Swaps in a nanobody against a Kyrpidia glutaredoxin domain-containing protein

The target was a glutaredoxin domain-containing protein from Kyrpidia: MSYSVAVKDERPRVTLYTSSFCGKCRFAREFLNRLGIPFEEVPVYTPGVVEELLSRTGMMAAPTLRVGQDYVTGYDPGRFTLALIKNGWIEDKEDD

The starting nanobody, numbered sequentially along its chain: QVQLQESGGGSVQAGGSLTLSCAASGYTFSSYMMGWFRQAPGKENEGVAAINLRIGEITYADSVKGRFTISRDNAKDTVYLRMNSLKPEDTAIYYCASFYDDEESNGLLFYWGQGTQVTVSS

In silico complex, binder last:
């Protein structure tokens, strides 16, 4: 009963959409791991993912990062960082 | 606009062979990768084999090495997957995909077919 608080993480889920044969997917994984960001890795060929990525980004690409409702197509550490800041996973460096 | 058509699926007894084909049309880029992915019931989608059409480099999943061979027919924009020594765990829907590194997206862009069923009975 008193141990349920940890389940309610306020931060949106992080999903990395990947594929076999995808060299840049390794860079995306390493980026998230270095920052200590927990994430789910989902193959792009997963049936519901195809419709999701086409409707939200206009393309089927790996890697694609989803943070909450924000999508970053391709490996772009600057845009990854911005999406993570917006969604409360890392601090804007204006803070101490 | 890229269209991929798989064929050659079917049912076979364990130890048998099948050859899958994938014909590509509507190419609008200098794409250089084609490959096969499979989805088995209750399992994650996995890459099976891929070939770089520009340089001929081939990659296989460990689970199929020595049993499956990917090849191509450059004159027809077609790749093949010859599957030998088939096992029940090879049962899956097999998808052909065409993909390439895209500088604008900084990642792999994919097009794929509808899939073809392969069923291996013991």
């Amino acid at each position: 009963m008193s141990y349920s608080v940890a389940v309610k993480d306020e931060r949106p889920r992080v999903t990395l959409y990947t594929s076999s044969f995808c060299g840049k997917c390794r860079f995306a994984r390493e980026f998230l791991n270095r920052l200590g960001i927990p994430f789910e890795e989902v193959p792009v060929y997963t049936p519901g993912v195809v419709e999701e990525l086409l409707s939200r980004t206009g393309m089927m690409a790996a890697p694609t990062l989803r943070v909450g409702q924000d999508y970053v197509t391709g490996y772009d550490p600057g845009r990854f960082t911005l999406a993570l800041i917006k969604n409360g996973w890392i601090e804007d460096k204006e803070d101490d | 606009q890229v269209q991929l058509q798989e064929s050659g699926g079917g049912s076979v007894q364990a130890g048998g062979s099948l050859t899958l084909s994938c014909a590509a049309s509507g190419y609008t880029f200098s794409s250089y990768m084609m490959g096969w992915f499979r989805q088995a019931p209750g399992k994650e989608n996995e890459g099976v084999a891929a070939i770089n059409l520009r340089i001929g480099e081939i990659t296989y999943a460990d689970s199929v090495k020595g049993r499956f061979t990917i090849s191509r027919d450059n004159a027809k924009d077609t790749v093949y997957l010859r599957m030998n020594s088939l096992k029940p765990e090879d049962t899956a829907i097999y998808y052909c995909a065409s993909f390439y590194d895209d500088e604008e997206s900084n990642g792999l862009l994919f097009y794929w077919g509808q899939g073809t069923q392969v069923t291996v009975s013991s």

All structures and effects here were computed, and none was confirmed by experiment.

Trial 1. The predicted binding call for Phe99Thr, in the nanobody's CDR3, was a large loss. Phe99 had packed against Phe21, on a loop of the target, and a short, polar threonine probably could not replace that contact between rings. The variant had no reliable pose, so its own contacts were unknown. The starting sequence remained the working design.

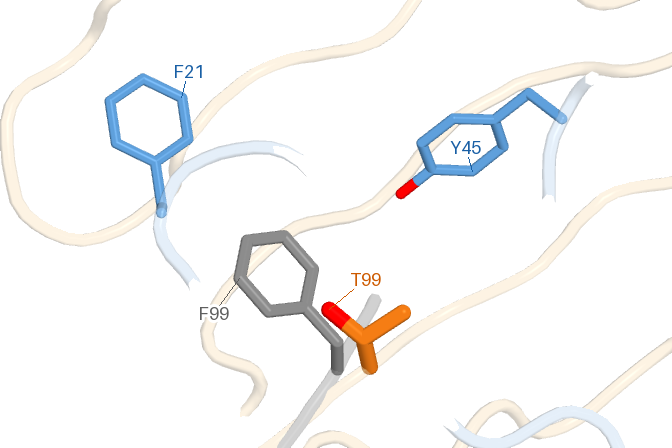
Phe99Thr near target Phe21 and Tyr45, with the old side chain in gray, the new one in orange and target residues in blue. Throughout, dashed lines are the polar contacts of just the one model drawn; the description keeps to bonds found in a majority of the models.

Trial 2. Thr59Ile in CDR2 with Ala97Gln in CDR3 was predicted to be affinity-reducing. Thr59 had rested against target Phe21, and Ala97 against target Tyr45. Either larger side chain might have crowded its aromatic partner, but the pose was uncertain and the two effects could not be separated.

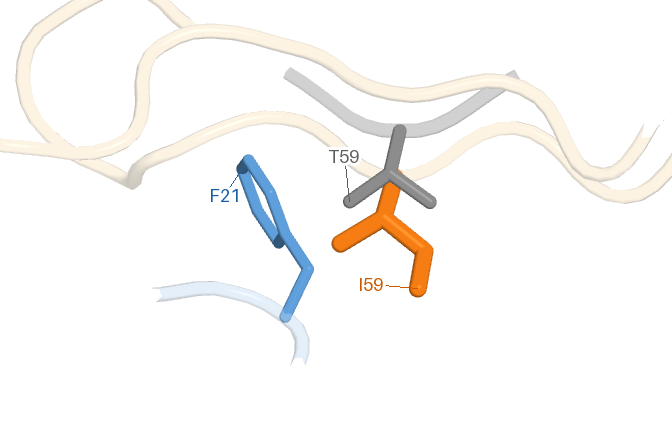
Thr59Ile beside target Phe21.

Trial 3. Incorporating Phe110Trp was predicted to reduce affinity. In CDR3, Phe110 had packed against target Ser19, Tyr45, Met60 and Ala62, while its backbone hydrogen-bonded to that of Met60. No dependable pose emerged, but tryptophan may have been too bulky for a site with so many neighbors.

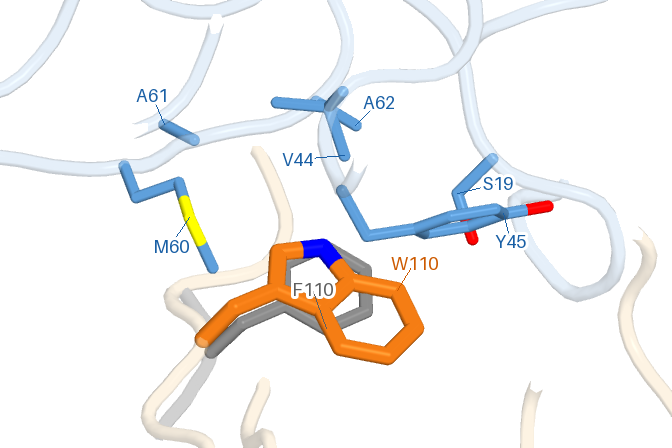
Phe110Trp among target Ser19, Val44, Tyr45, Met60, Ala61 and Ala62.

Trial 4. For Ala50Tyr in CDR2, the computed call was a large loss. Alanine's lone methyl group had already reached target Phe21, suggesting little spare room. A tyrosine ring plausibly competed for the same space, although the variant could not be placed with confidence.

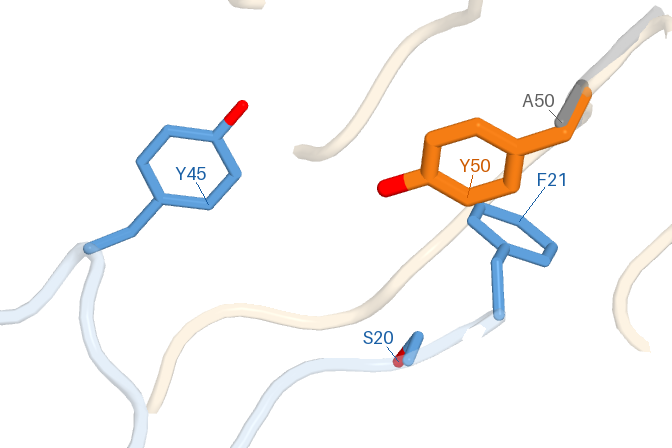
Ala50Tyr laid onto the earlier design's pose, near target Ser20, Phe21 and Tyr45.

Trial 5. In the modelled complex, Phe99Leu was an affinity-reducing change, with no trustworthy pose. The drop was smaller than with threonine. Leucine kept the hydrophobic character but lacked a flat ring, so I inferred that target Phe21 preferred a broad aromatic partner here.

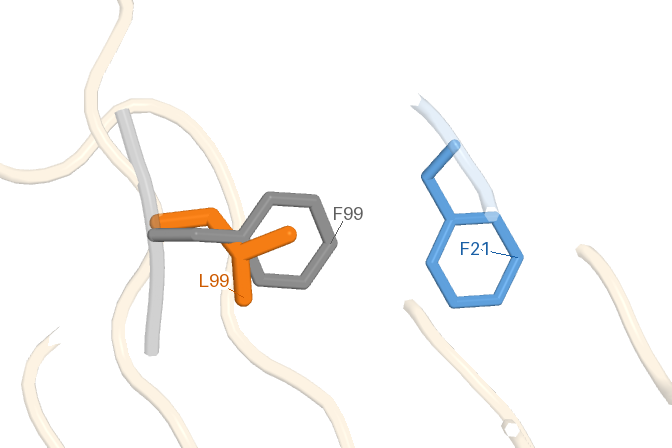
Phe99Leu next to target Phe21.

Trial 6. Introducing Asn106Phe and Phe110Met was expected to weaken binding. In CDR3, Asn106 had packed against target Lys24 and Tyr75, hydrogen-bonding to Lys24 and to the backbone of Tyr75. A phenylalanine side chain could not form such bonds, and methionine removed the ring at position 110. With the pose unresolved, either could have been responsible.

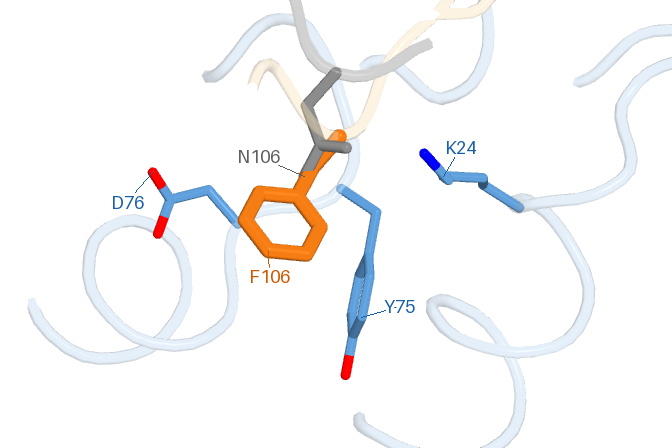
Asn106Phe near target Lys24, Tyr75 and Asp76.

Trial 7. The predicted call for Phe110Leu alone was a loss, and the complex was poorly defined. Since both the larger tryptophan and the smaller leucine fell short, the site between target Ser19, Tyr45, Met60 and Ala62 seemed to suit phenylalanine's particular size and shape.

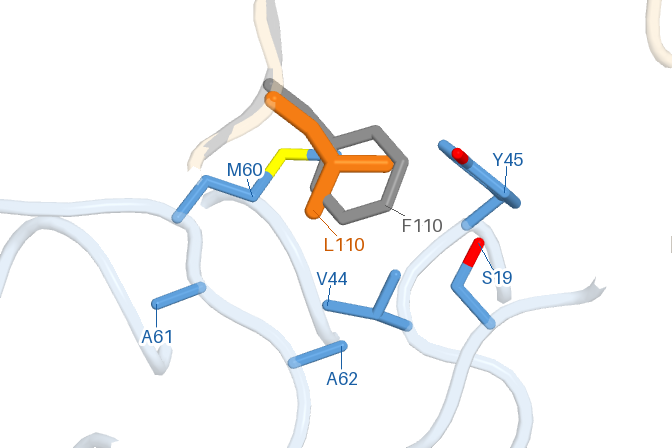
Phe110Leu with target Ser19, Val44, Tyr45, Met60, Ala61 and Ala62.

Trial 8. The variant carrying Leu108Tyr and Phe110Ala was computed to have lower affinity. Leu108, also in CDR3, had packed on target Cys22 and made a backbone-to-backbone hydrogen bond with target Ala62. Tyrosine may have crowded that spot while alanine left a hollow at position 110, but no reliable pose was available to check either idea.

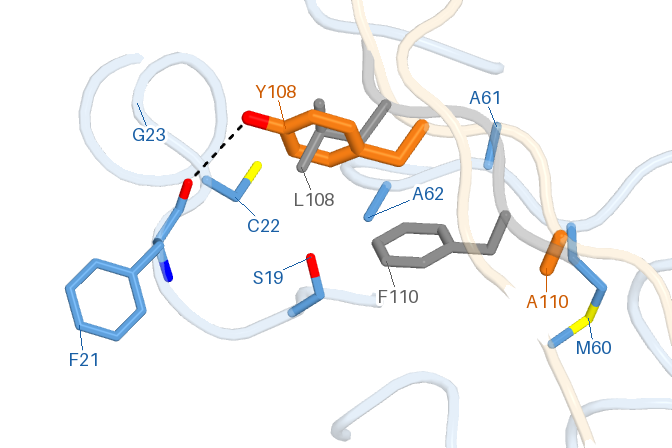
Leu108Tyr and Phe110Ala near target Ser19, Phe21, Cys22, Met60 and Ala62.

Trial 9. Incorporating Ser105Phe in CDR3 was predicted to leave affinity about the same. Serine had only brushed target Met59, Thr73, Gly74 and Tyr75, whereas phenylalanine packed on target Ala61, Thr73 and Gly74. Elsewhere, binder Gln39 met target Pro47, and binder Asn45 hydrogen-bonded to the backbone of target Tyr45. The position evidently had room for a ring, but the added contacts brought no clear benefit, and the swap was not kept.

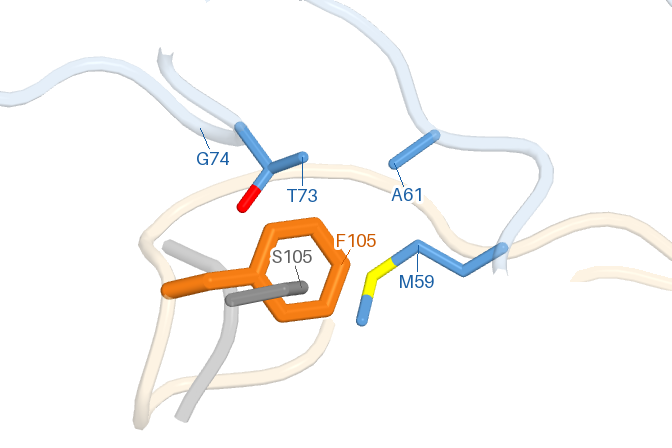
Ser105Phe beside target Met59, Ala61, Thr73 and Gly74.

Trial 10. For Ala50Ser, Ser105Thr, Gly107Tyr and Leu109Ser together, the modelled call was a loss. In CDR3, Gly107 had grazed target Lys24, Ala62, Pro63 and Gly74, and Leu109 had packed on target Met59 and Ala61. The swaps put a large ring where there had been no side chain and made two nonpolar contact residues polar. The pose was uncertain, and no single cause could be assigned.

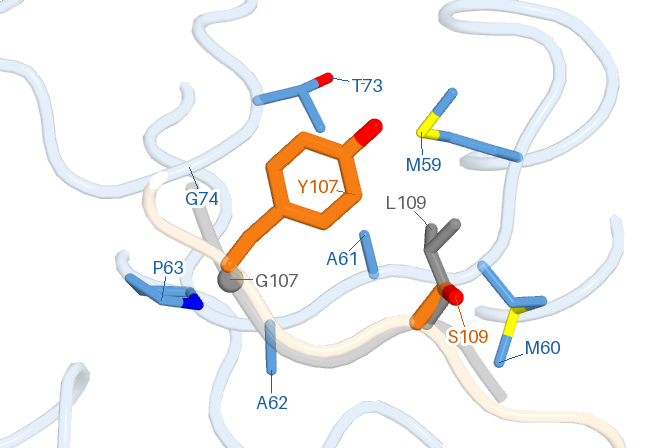
Gly107Tyr and Leu109Ser near target Met59, Ala61, Ala62, Pro63 and Gly74.

Trial 11. Combining Ala50Leu, Thr59Glu, Asn106Pro and Phe110Leu gave a variant with reduced predicted affinity and no dependable pose. The first two brought bulk and charge beside target Phe21. Proline lacked both the side-chain amide and the backbone NH of Asn106, which had bonded to target Lys24 and Tyr75. Phe110Leu had already been unfavorable alone, so the result said little about the other three.

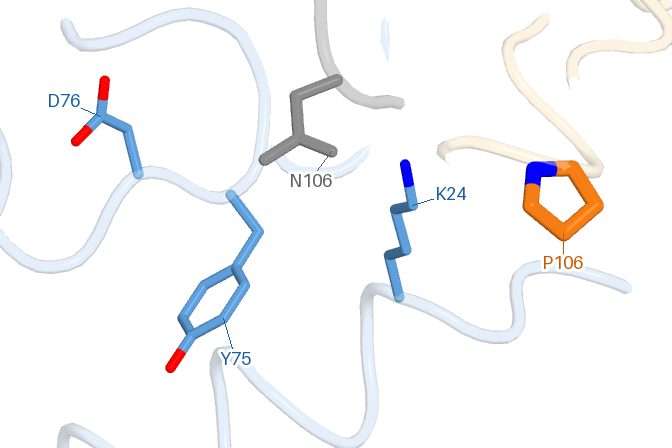
Asn106Pro laid onto the earlier design's pose, near target Lys24, Tyr75 and Asp76.

Trial 12. Introducing Ala50Ile was expected to lower affinity, though less severely than tyrosine had. Again the binder could not be confidently placed. A branched hydrophobic side chain might look like a good partner for target Phe21, but both single swaps here suggested that the space suited something as small as alanine.

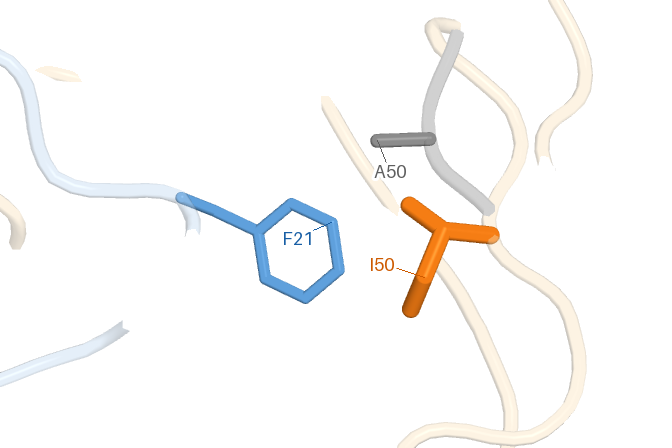
Ala50Ile facing target Phe21.

Trial 13. The computed call for Phe99Met, Ser105Glu, Leu108Ala and Leu109Gly was a large loss. Together they removed the ring that had met target Phe21, added a charge at position 105 and cut back the leucines that had covered target Cys22, Met59 and Ala61. Losing so much nonpolar surface was a plausible cause, although the pose was unresolved. The working design was still the starting sequence.

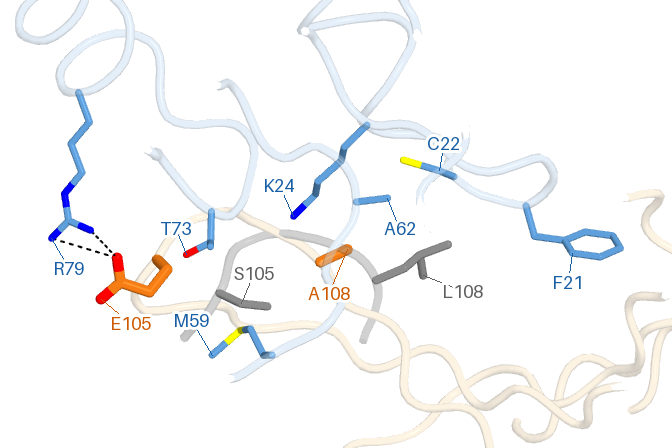
Leu108Ala and Ser105Glu near target Phe21, Cys22, Lys24, Met59, Ala62 and Thr73.

Trial 14. For the binder in complex with the target, Leu109Val was predicted to be affinity-enhancing. Leucine had packed on target Met59 and Ala61, while valine only lightly touched those two and Met60. Meanwhile, binder framework residue Tyr95 gained packing on target Tyr45. The lighter local contact did not explain the gain, though valine's preference for an extended backbone may have helped, since both its neighbors hydrogen-bonded to a target strand. This became the working design.

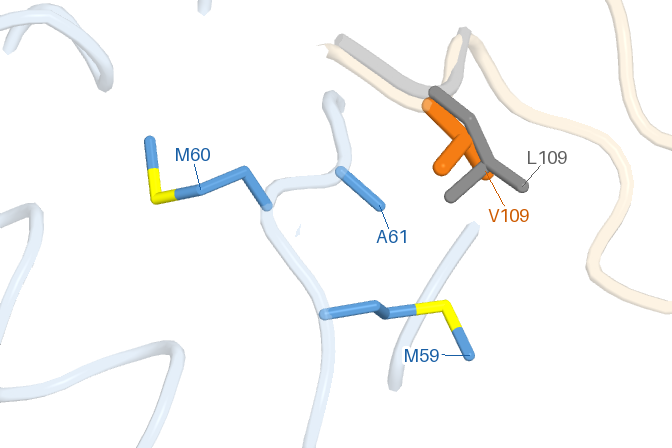
Leu109Val beside target Met59, Met60 and Ala61.

Trial 15. Adding Asn52Asp and Ser105Leu was predicted to boost affinity. Position 52, in CDR2, had no consistent target contact before or after. At position 105, serine's glancing contacts with target Thr73, Gly74 and Tyr75 gave way to leucine packing on target Met59 and Thr73. That hydrophobic contact may have helped, but phenylalanine had also packed here without benefit, and neither new swap was tested alone. Both joined the working design.

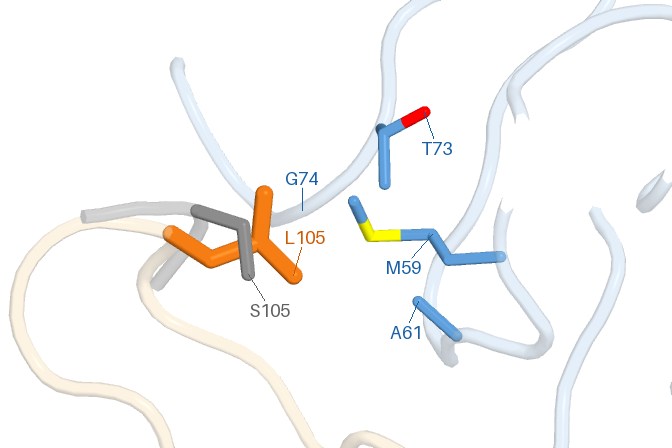
Ser105Leu near target Met59, Ala61, Thr73 and Gly74.

Trial 16. For Ser31Ile, Ile58Glu, Phe99Trp and Gly107Ala, the modelled call was a gain. Positions 31 in CDR1 and 58 in CDR2 made no lasting target contact in either form. Trp99 kept the packing on target Phe21 with a larger ring, consistent with an aromatic preference. Ala107 stayed in light contact with target Lys24, Ala62 and Pro63, and also brushed Ala61 and Gly74. Binder Asp101 gained a salt bridge with target Lys24, while Leu105 lost its packing on target Thr73 and Phe110 its packing on target Met60. No one swap could be credited, and all four were carried forward.

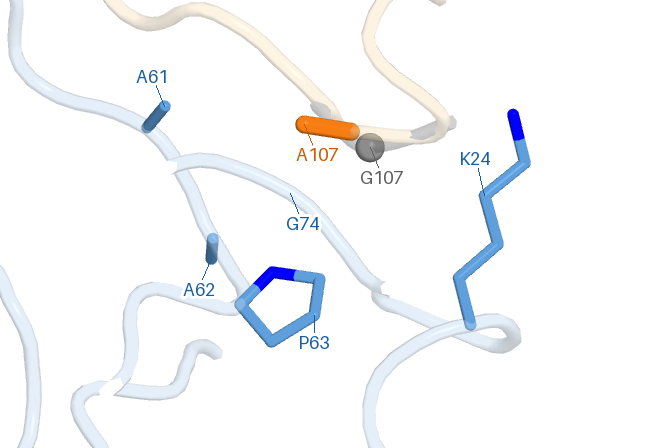
Gly107Ala among target Lys24, Ala61, Ala62, Pro63 and Gly74.

Trial 17. The variant with Glu103Leu and Leu105Phe was computed to be roughly affinity-neutral. Neither residue at CDR3 position 103 held a target contact. Phe105 retained leucine's packing on target Met59 and added Thr73. Binder Phe110 and Trp112 picked up target Tyr45 and Val50, respectively, while Asn106 lost packing on target Tyr75. As before, a ring at position 105 added contact without a clear gain, and the working design stayed as it was.

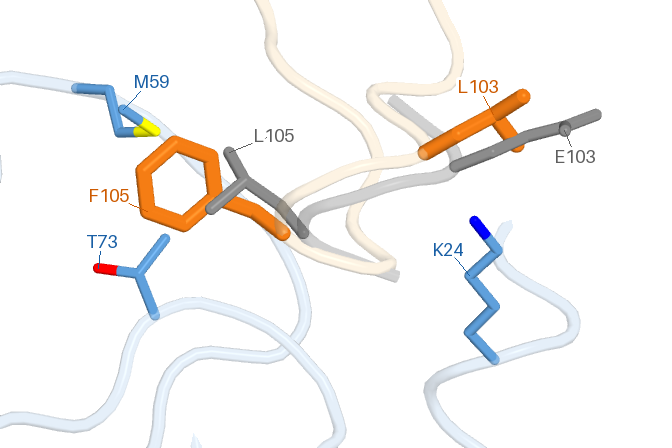
Leu105Phe and Glu103Leu near target Lys24, Met59 and Thr73.

Trial 18. Incorporating Thr59Ile and Phe110Leu was predicted to reduce affinity sharply. Ile59 packed on target Phe21 as threonine had. Leu110 kept the backbone bond to target Met60 but traded packing on Ser19 for Val44, Met60 and Ala61. Binder Glu44 lost contact with target Pro43, and the salt bridge from Asp101 to target Lys24 disappeared, perhaps because the binder sat differently. The result agreed with the earlier loss for Phe110Leu, although Ile59 could have contributed. Neither was kept.

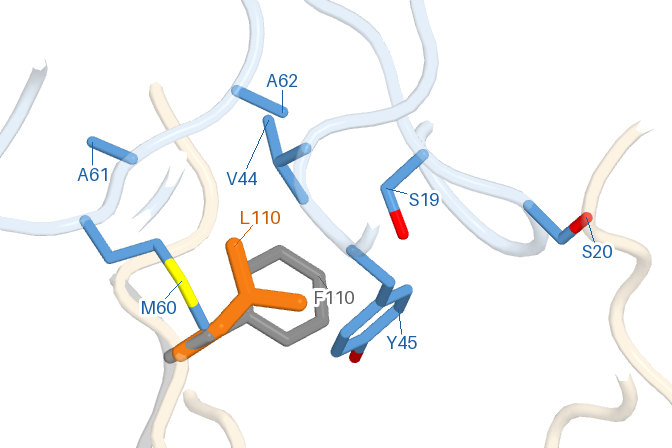
Phe110Leu near target Ser19, Ser20, Val44, Tyr45, Met60, Ala61 and Ala62.

The best design overall came from trial 16 and carried Ser31Ile, Asn52Asp, Ile58Glu, Phe99Trp, Ser105Leu, Gly107Ala and Leu109Val. It had a confidently modelled interface and was predicted to bind far better than the start.

Its sequence: QVQLQESGGGSVQAGGSLTLSCAASGYTFSIYMMGWFRQAPGKENEGVAAIDLRIGEETYADSVKGRFTISRDNAKDTVYLRMNSLKPEDTAIYYCASWYDDEELNALVFYWGQGTQVTVSS

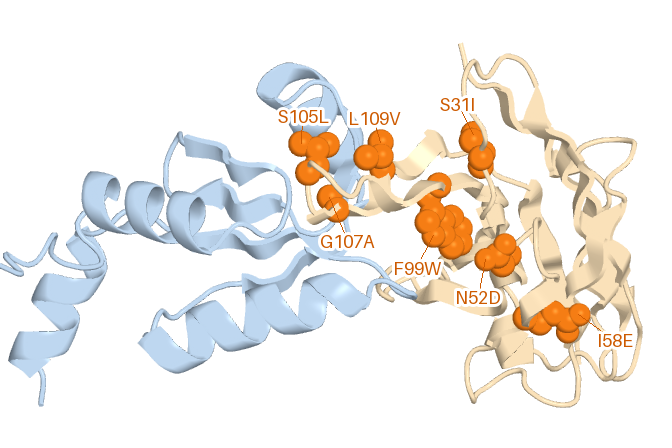
The whole final complex, with the target in pale blue, the binder in pale orange and side chains that differ from the start as orange spheres.

Taken together, the predictions favored surrounding target Phe21 with an aromatic residue at binder position 99, a small alanine at 50, and the original Thr59 and Phe37. Binder framework residues Asn45, Tyr95 and Trp112 covered target Tyr45, though they were never varied. Along CDR3, the favored design held backbone bonds from Leu108 and Phe110 to target Ala62 and Met60, with phenylalanine preferred at 110 and valine over leucine at 109. It offered target Lys24 polar partners in Asp101 and Asn106, the latter also bonding to the backbone of target Tyr75. Position 105 accepted hydrophobic side chains near target Met59, with no clear reward for a ring.

The predictions argued against enlarging position 50, removing the ring at 99, or replacing Phe110 with either a larger or a smaller residue. Less certainly, because these swaps came only in combinations, they also disfavored replacing Thr59, Asn106 or Leu108, or putting a bulky side chain at 107.